Designing a minibinder against L-rhamnose mutarotase

The surface in question is a short helix and the loops on either side of it, on L-rhamnose mutarotase from Rhizobiaceae. It mixes greasy side chains with acidic and basic ones, and an 86-residue minibinder covers it mainly with two helices of its own.

The target sequence is MGSTKAFLLRIRQGKIAEYKRRHAQIWPEMVEALEQLGYRHYDIFVHEDSGCVFGHVLIDSTVTGQADHPTILRWRAYMADVLEMDGDLPVQEALEKVFALSHHV

The binder starts as SEEGLSPEQRALLERVRESARRRMDGVLASLAAMPDRDPEEVMEEVLEALVYMAEVKSGEPLSEEGLREARRMLFEIYEEGLRERQ

The two are predicted to dock like this:
């Protein structure tokens, strides 16, 4: 009852350690916001040599609308000095799923 | 009012206005799912985030007068959004 998606973000030069620290200390209200928006699984991987970040998420498709949640807006603003940005959004690329064996892992 | 703001401050303010208009439907939908939160407190958090994002992009902070105008604008957009969702 959900679909997996993957995306790519880019960390600004010299900001990898700070990116990791902020996620290790994720706000409890950020976790609550993600749950309200239907996220059931959310992994983030960092490739340090390139500064690329890969997100892999499972979203419950029965939760309608990915609304602009106030906490997500706050987090986006908080992360604006460590992620490459295009306007008020992180540069984000959707990744094409080219194989799926199982969604439960 | 915007009349006392520099052209740079007005451009910042317009960036905040555009962002608020684009996002308000989503903010209101999320707010409806948070019945235990004070809507005005939530709107202040939204204001802070939108202003910060605009400031980061421009490299210039909004003045105290600009912030008061941004707040007035945001709450006007919020109230319009509430009326439309009746």
């Amino acid at each position: 009852m959900g679909s997996t998606k993957a995306f790519l973000l880019r960390i600004r030069q010299g900001k990898i350690a700070e990116y990791k620290r902020r996620h290790a200390q994720i706000w409890p209200e950020m976790v609550e916001a993600l749950e309200q928006l239907g996220y059931r699984h959310y992994d983030i991987f960092v490739h340090e040599d390139s500064g690329c970040v890969f997100g892999h998420v499972l979203i419950d498709s029965t939760v309608t609308g990915q609304a602009d949640h106030p906490t997500i807006l706050r987090w986006r603003a908080y992360m604006a000095d460590v992620l490459e940005m295009d306007g008020d959004l992180p540069v984000q690329e959707a990744l094409e799923k080219v194989f799926a064996l199982s969604h439960h892992v | 009012s915007e009349e006392g703001l520099s052209p740079e401050q007005r451009a910042l303010l317009e960036r905040v206005r555009e962002s608020a208009r684009r996002r308000m439907d989503g903010v209101l939908a999320s707010l409806a799912a948070m019945p235990d939160r004070d809507p005005e407190e939530v709107m202040e958090e939204v204001l802070e985030a939108l202003v910060y994002m605009a400031e980061v992009k421009s490299g210039e902070p909004l003045s105290e007068e600009g912030l008061r105008e941004a707040r007035r604008m945001l709450f006007e957009i919020y109230e319009e959004g509430l009326r439309e969702r009746q």

In the starting model, the binder's first helix runs past the target's D68, H69 and D88, while its second lies along the target helix bearing P70, L73, R74, R76 and A77. Each variant is made from the baseline, the best design so far, and compared with it. All structures here are computed, and the effect of each mutation is inferred from a model's assessment of the interface, with nothing measured in the lab.

What happens with E45L, in the binder's second helix? The modelled interface deteriorates sharply. E45 rests against the target's R74, and with leucine the binder can no longer be placed reliably. An acid is a natural neighbour for arginine, so losing the negative charge is a likely cause. The starting design remains the baseline.

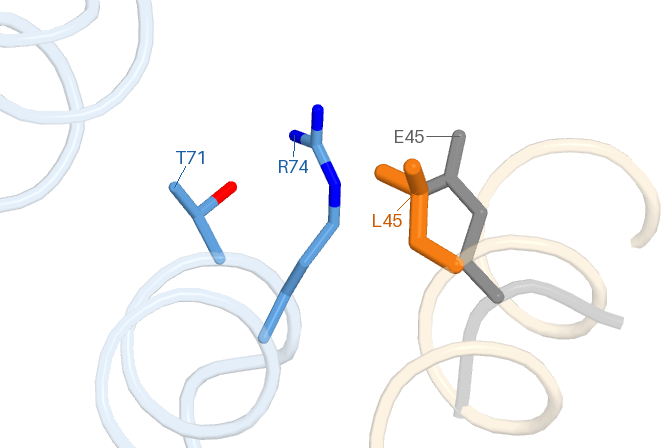
E45L near the target's T71 and R74, with the old side chain gray, the new one orange and the target's residues blue. In every panel, a dashed line is a polar contact in that particular model; the text follows the consensus of the predictions, so the two can differ.

How does V27N, in the first helix, fare? Computed binding goes down. The binder's V27 leans on the target's D68 and shares a backbone hydrogen bond with it. Asparagine leaves the binder's position uncertain. It has the same backbone groups to offer, so the trouble may lie in putting a polar amide where a compact, greasy side chain sat.

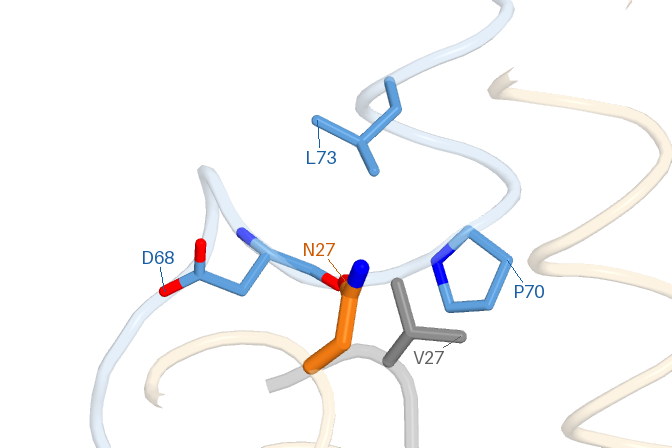
V27N with the target's D68, P70 and L73.

What does R23Y do on the same helix? The modelled interaction is about as strong as before. The binder's R23 touches the target's D68 and L73 and forms salt bridges with D68 and D88, but it also sits near the like charge of R76. Tyrosine gives up both the bridges and the repulsion, lies against D68, L73 and D88, and hydrogen bonds to D88, while the binder's V27 stops leaning on D68. The changes may simply cancel, and arginine stays.

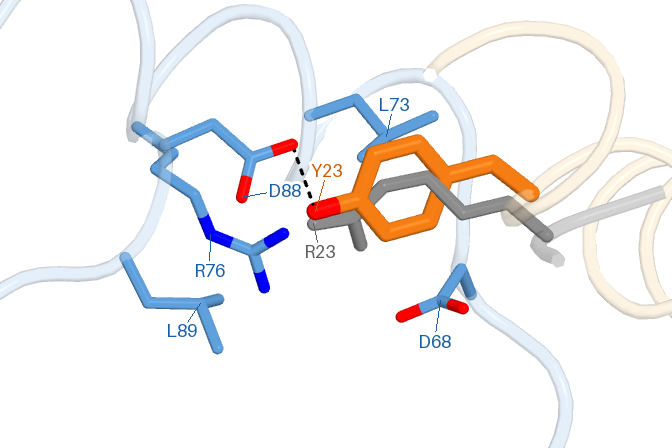
R23Y among the target's D68, L73, R76, D88 and L89.

And M34Q, in the loop between the two helices? This variant is expected to be a weaker binder. The binder's M34 lies over the target's H69 and P70, whereas the glutamine version finds no dependable placement. The two side chains are similar in length, which suggests that methionine's hydrophobic character is what suits these rings.

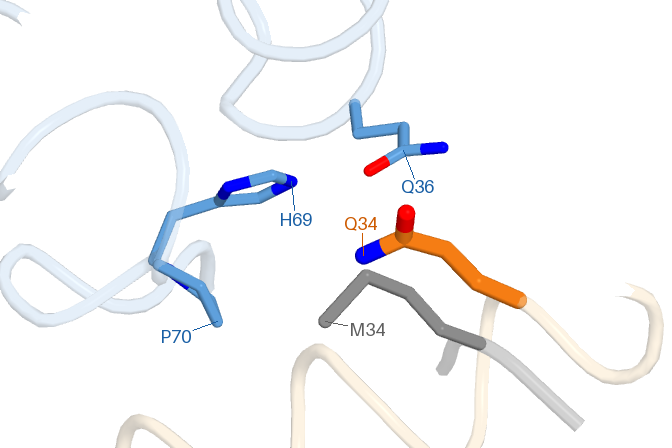
M34Q beside the target's Q36, H69 and P70.

What about R23I, back on the first helix? Isoleucine is expected to hurt. Arginine's salt bridges to the target's D68 and D88 become impossible, and the model cannot settle on an arrangement. Tyrosine is tolerated here, so charge alone is an unlikely explanation. Perhaps a branched, purely hydrophobic side chain is a poor neighbour for these polar groups.

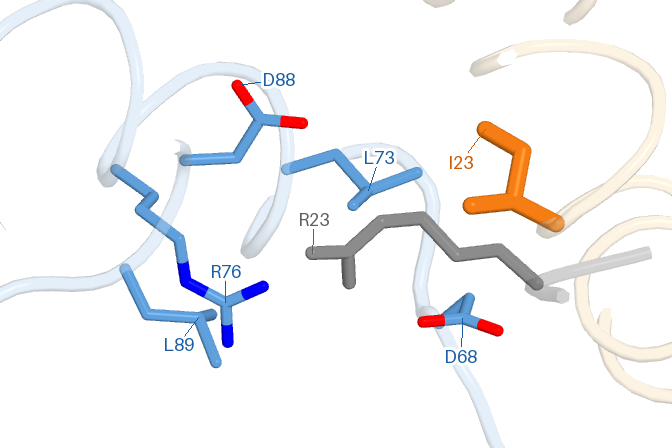
R23I with the target's D68, L73, R76 and D88.

How do R23K, M34T and Y52I work together? Computed binding falls steeply. Lysine keeps the charge that faces the target's D68 and D88, threonine shortens the side chain over H69 and P70, and isoleucine replaces the ring that rests on A77. With no trustworthy model of the new complex, the loss cannot be assigned to any one mutation.

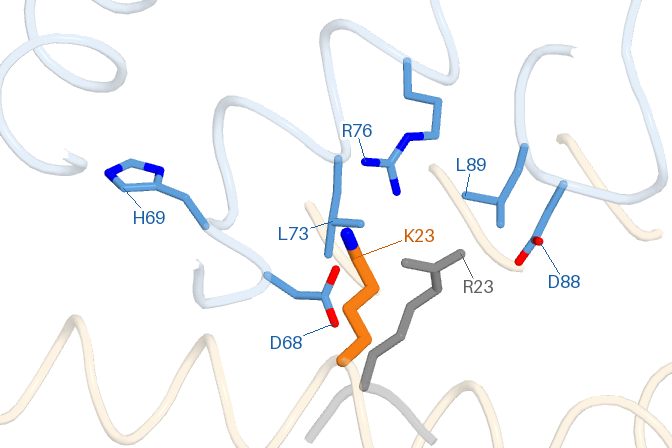
R23K near the target's D68, L73, R76 and D88, with the variant laid onto the earlier design's pose.

What comes of S30G, in the first helix? The modelled interface improves greatly. The binder's S30 presses against the target's H69, while glycine only grazes H69 and P70, and the binder's V27 no longer leans on D68. Added contact therefore does not explain the gain. Glycine usually costs a helix some stability, but here removing the side chain may relieve crowding against the target. This variant becomes the baseline.

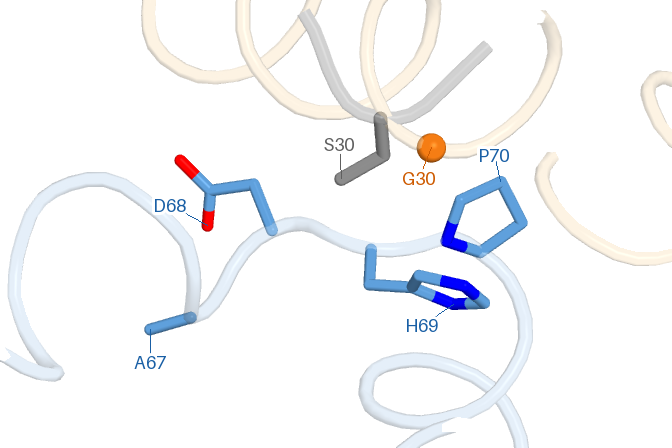
S30G next to the target's A67, D68, H69 and P70.

What is the effect of G26R, one helical turn earlier? The modelled interaction gets much weaker. The binder's G26 just brushes the target's D68, H69 and P70, and with arginine the model loses track of where the binder belongs. A positive charge near D68 looks attractive on paper, but there is probably too little room for so large a side chain.

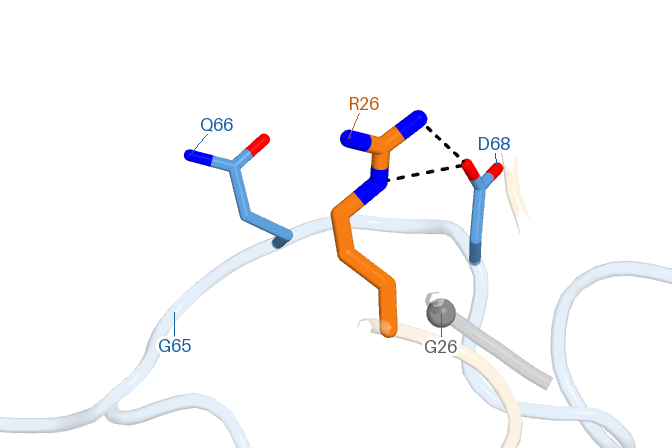
G26R with the target's G65, Q66 and D68.

What if R22H, G26N and V42L go in at once? The modelled interface deteriorates, and the binder shifts. Histidine loses R22's salt bridge to the target's D88, and leucine keeps only a glancing touch on P70, where V42 sat firmly. N26 lies against the target's Q66 and D68 and hydrogen bonds to the backbone of each.

Elsewhere, the binder's A29 and M34 reach the target's A67 and Q36, but R23 and V27 lose contacts with D68, and M53 leaves R76. New hydrogen bonds do not guarantee a better prediction, and the three mutations cannot be judged separately.

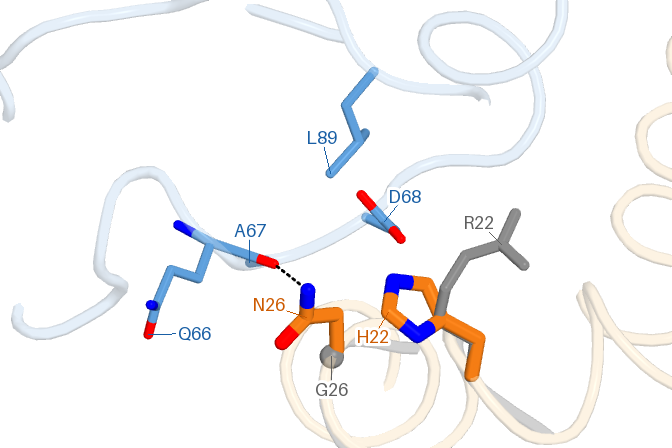
G26N and R22H near the target's Q66, A67, D68 and L89, with the old binder laid onto the new pose.

Does E60F, in the loop after the second helix, make a difference? Computed binding is essentially unchanged. Neither glutamate nor phenylalanine holds a steady contact with the target, so the ring apparently has nothing to bury itself against. The mutation is not kept.

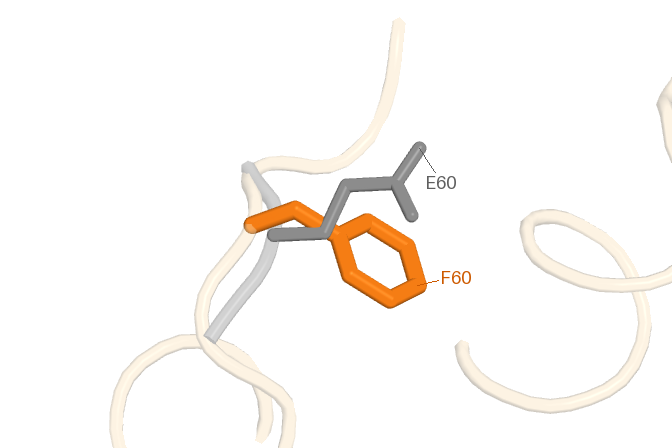
E60F, with no target residue close enough to be drawn.

How about M34H, Y52R and V56G together? The result is expected to be a far weaker binder, and its position is unresolved. Histidine replaces the methionine over the target's H69 and P70, arginine replaces the tyrosine on A77, and glycine removes a valine that skims R12 and A80. A positive charge near the target's R74 could be unwelcome, but any of the three may contribute.

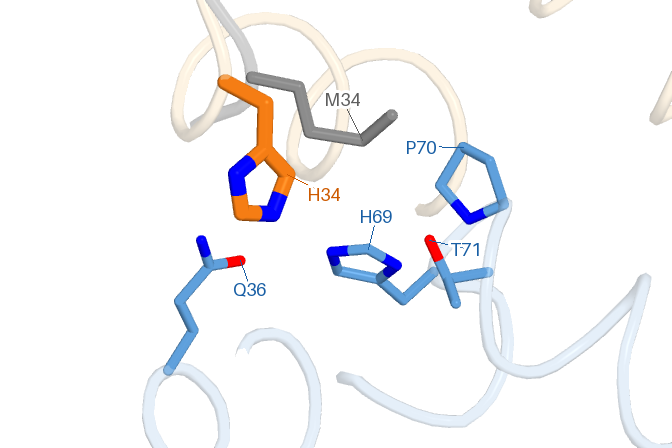
M34H near the target's Q36, H69, P70 and T71, with the variant laid onto the earlier design's pose.

Where does E45I lead? Computed binding drops a long way. In this baseline the binder's E45 both touches the target's R74 and forms a salt bridge with it, and the isoleucine variant has no reliable placement. Leucine behaves the same way, which suggests that hydrophobic bulk cannot stand in for the acid.

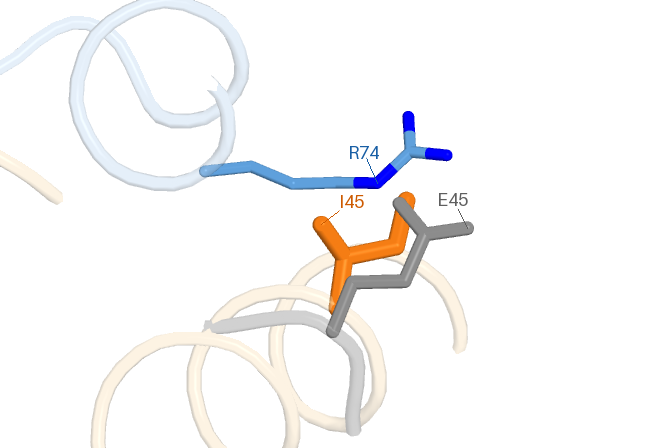
E45I beside the target's R74.

What does Y52E bring to the second helix? The modelled interaction gets stronger. Like tyrosine, glutamate rests on the target's A77, but it also forms a salt bridge with R74, a plausible source of the gain.

The binder shifts as well. Its G26 makes a backbone hydrogen bond with the target's D68, A29 meets A67, and M34 meets Q36. Meanwhile its R23 stops lying against D68 and L73 and loses the salt bridge to D88. Y52E joins S30G in the baseline.

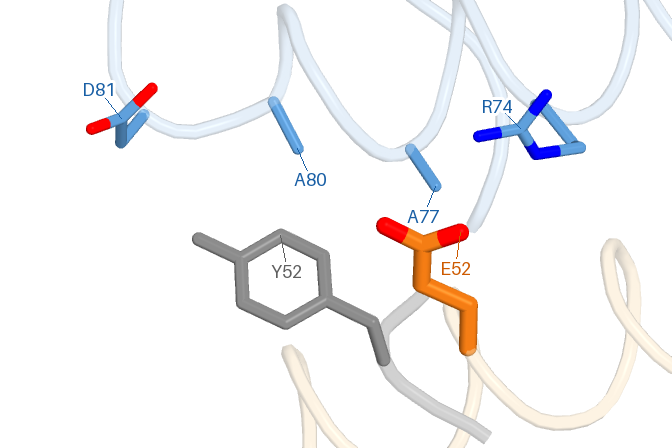
Y52E with the target's R74, A77, A80 and D81.

What follows from combining R22M, M34K and V42F? The modelled interface deteriorates badly. Methionine gives up R22's contact with the target's L89, and lysine keeps M34's contact with Q36 but loses H69. Phenylalanine covers H69 as well as the P70 that valine touched.

The binder's A33 and R37 pick up the target's L37 and Q36, yet V46 comes off L73, and M53 comes off R76 and A77. The bulky ring may be levering the second helix away, although this variant cannot single it out.

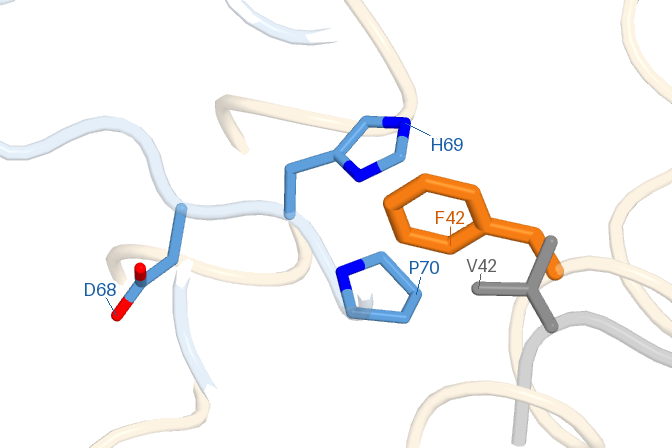
V42F near the target's D68, H69 and P70.

How does the set R22V, R23N and S58T turn out? Computed binding goes up. Valine drops R22's contact with the target's L89, and position 58 has no steady partner as either serine or threonine. R23, which by now touches L89 and sits near the like charge of R76, gives way to an asparagine that lightly brushes D68, L73 and R76.

Since R23 has already lost its salt bridge to D88, removing the repulsion may come cheaply. That is an inference, and the credit belongs to the group. All three mutations enter the baseline.

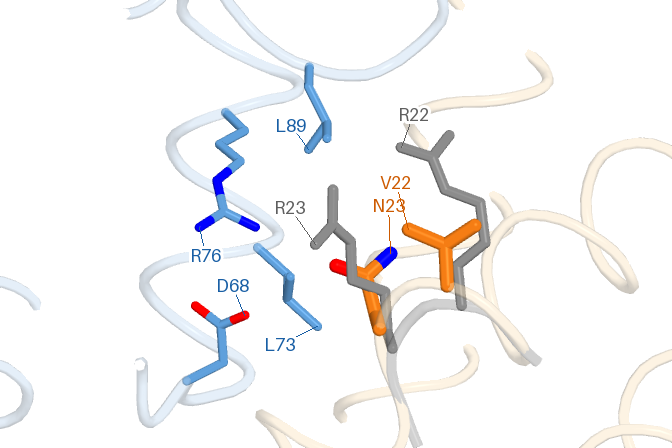
R23N and R22V with the target's D68, L73, R76 and L89.

Does M53L, in the second helix, change anything? The modelled interaction holds roughly level. The binder's M53 spans the target's R76, A77, A80 and D88, while leucine reaches only A77. The binder's N23 gains contact with L73, M34 gains L37, and R37 hydrogen bonds to Q36. Against that, its R15 loses a salt bridge to D88, and V46 and A49 leave L73. These trades may balance, and methionine is retained.

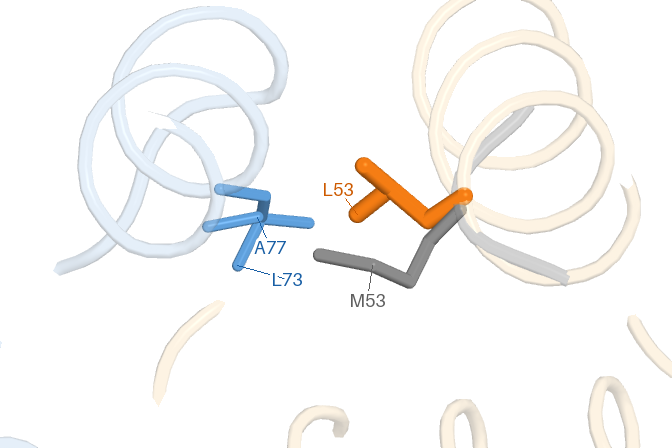
M53L beside the target's L73 and A77, with the old binder laid onto the new pose.

What about K57S, further along that helix? It is expected neither to help nor to hurt appreciably. The binder's K57 hydrogen bonds to the backbone of the target's G87 but lies near the positive R12. Serine sheds that repulsion and hydrogen bonds to D88 instead. One polar contact seems about as good as the other, and the baseline stands.

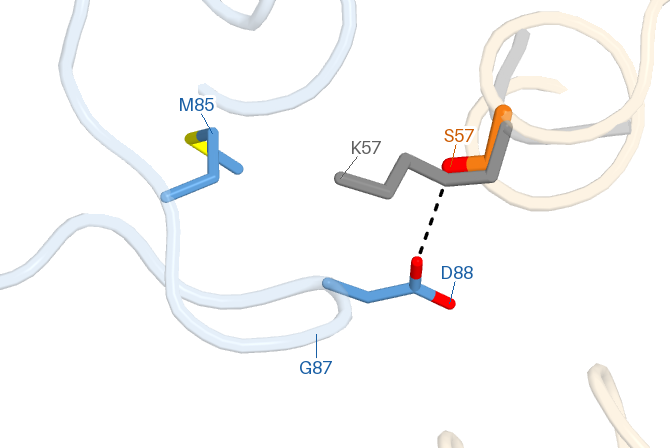
K57S with the target's M85, G87 and D88.

And how does A29V fare in the first helix? Computed binding stays about the same. Alanine touches the target's A67, and the larger valine adds V63 and Q66. The rest of the interface makes the same trades seen with M53L, including the loss of the binder's R15 salt bridge to the target's D88, which may offset the extra contact. Alanine stays.

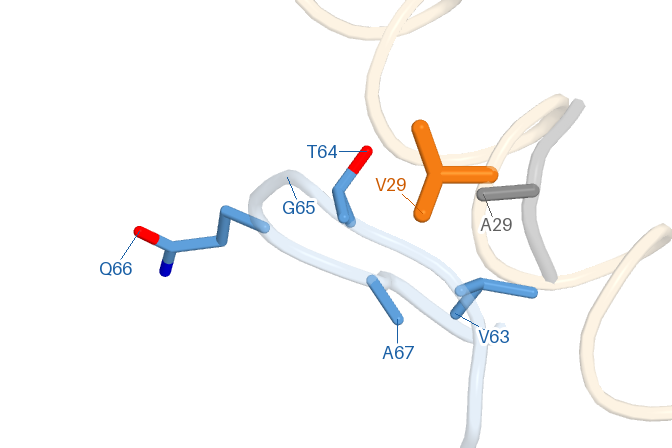
A29V along the target's V63, T64, G65, Q66 and A67.

What happens with E52I? The modelled interaction weakens drastically. The binder's E52 rests on the target's A77 and pairs with R74. Isoleucine cannot form that salt bridge, and the binder's placement becomes uncertain. This supports the value of the acid, though tyrosine holds a pose without one, so isoleucine's branched shape may also fit poorly.

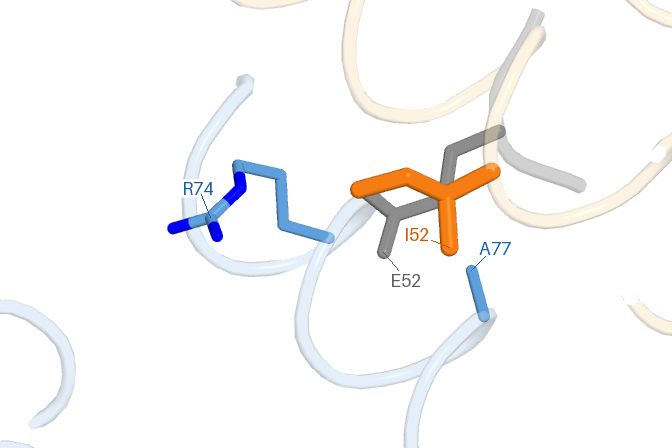
E52I next to the target's R74 and A77.

The best design overall carries R22V, R23N, S30G, Y52E and S58T. Its interface is predicted with confidence, and it is expected to be a far stronger binder than the starting design.

Its sequence is SEEGLSPEQRALLERVRESARVNMDGVLAGLAAMPDRDPEEVMEEVLEALVEMAEVKTGEPLSEEGLREARRMLFEIYEEGLRERQ

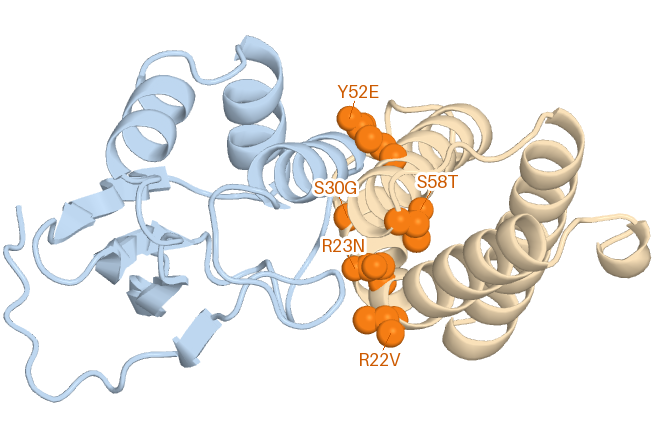
The whole final complex, with the target pale blue, the binder pale orange and the side chains that differ from the start shown as orange spheres.

So what does this target want from a binder? Along the second helix, the predictions favor acids around a hydrophobic strip. The binder's V42, V46 and A49 cover the target's P70, L73 and R74, and M53 stretches over R76, A77, A80 and D88, though leucine does about as well there. Glutamate is preferred at 52, where it pairs with the target's R74. It is also preferred at 45, which neighbours R74 in earlier models and rests on P70 in the final one.

Along the first helix, the predictions favor a close approach, with glycine at binder positions 26 and 30 beside the target's D68, H69 and P70. Valine is preferred to asparagine at 27, and methionine to glutamine at 34, by the target's Q36 and H69. The binder's R15 supplies a salt bridge to the target's D88 in the final model, and the arginines at 22 and 23 can go, at least in the combination tried. Binder positions 29, 57 and 60 look more forgiving.

The predictions argue against leucine or isoleucine at binder position 45, isoleucine at 23 or 52, and a bulky arginine at 26. They also give little reason to add contact for its own sake, since the one large computed gain comes from taking a side chain away.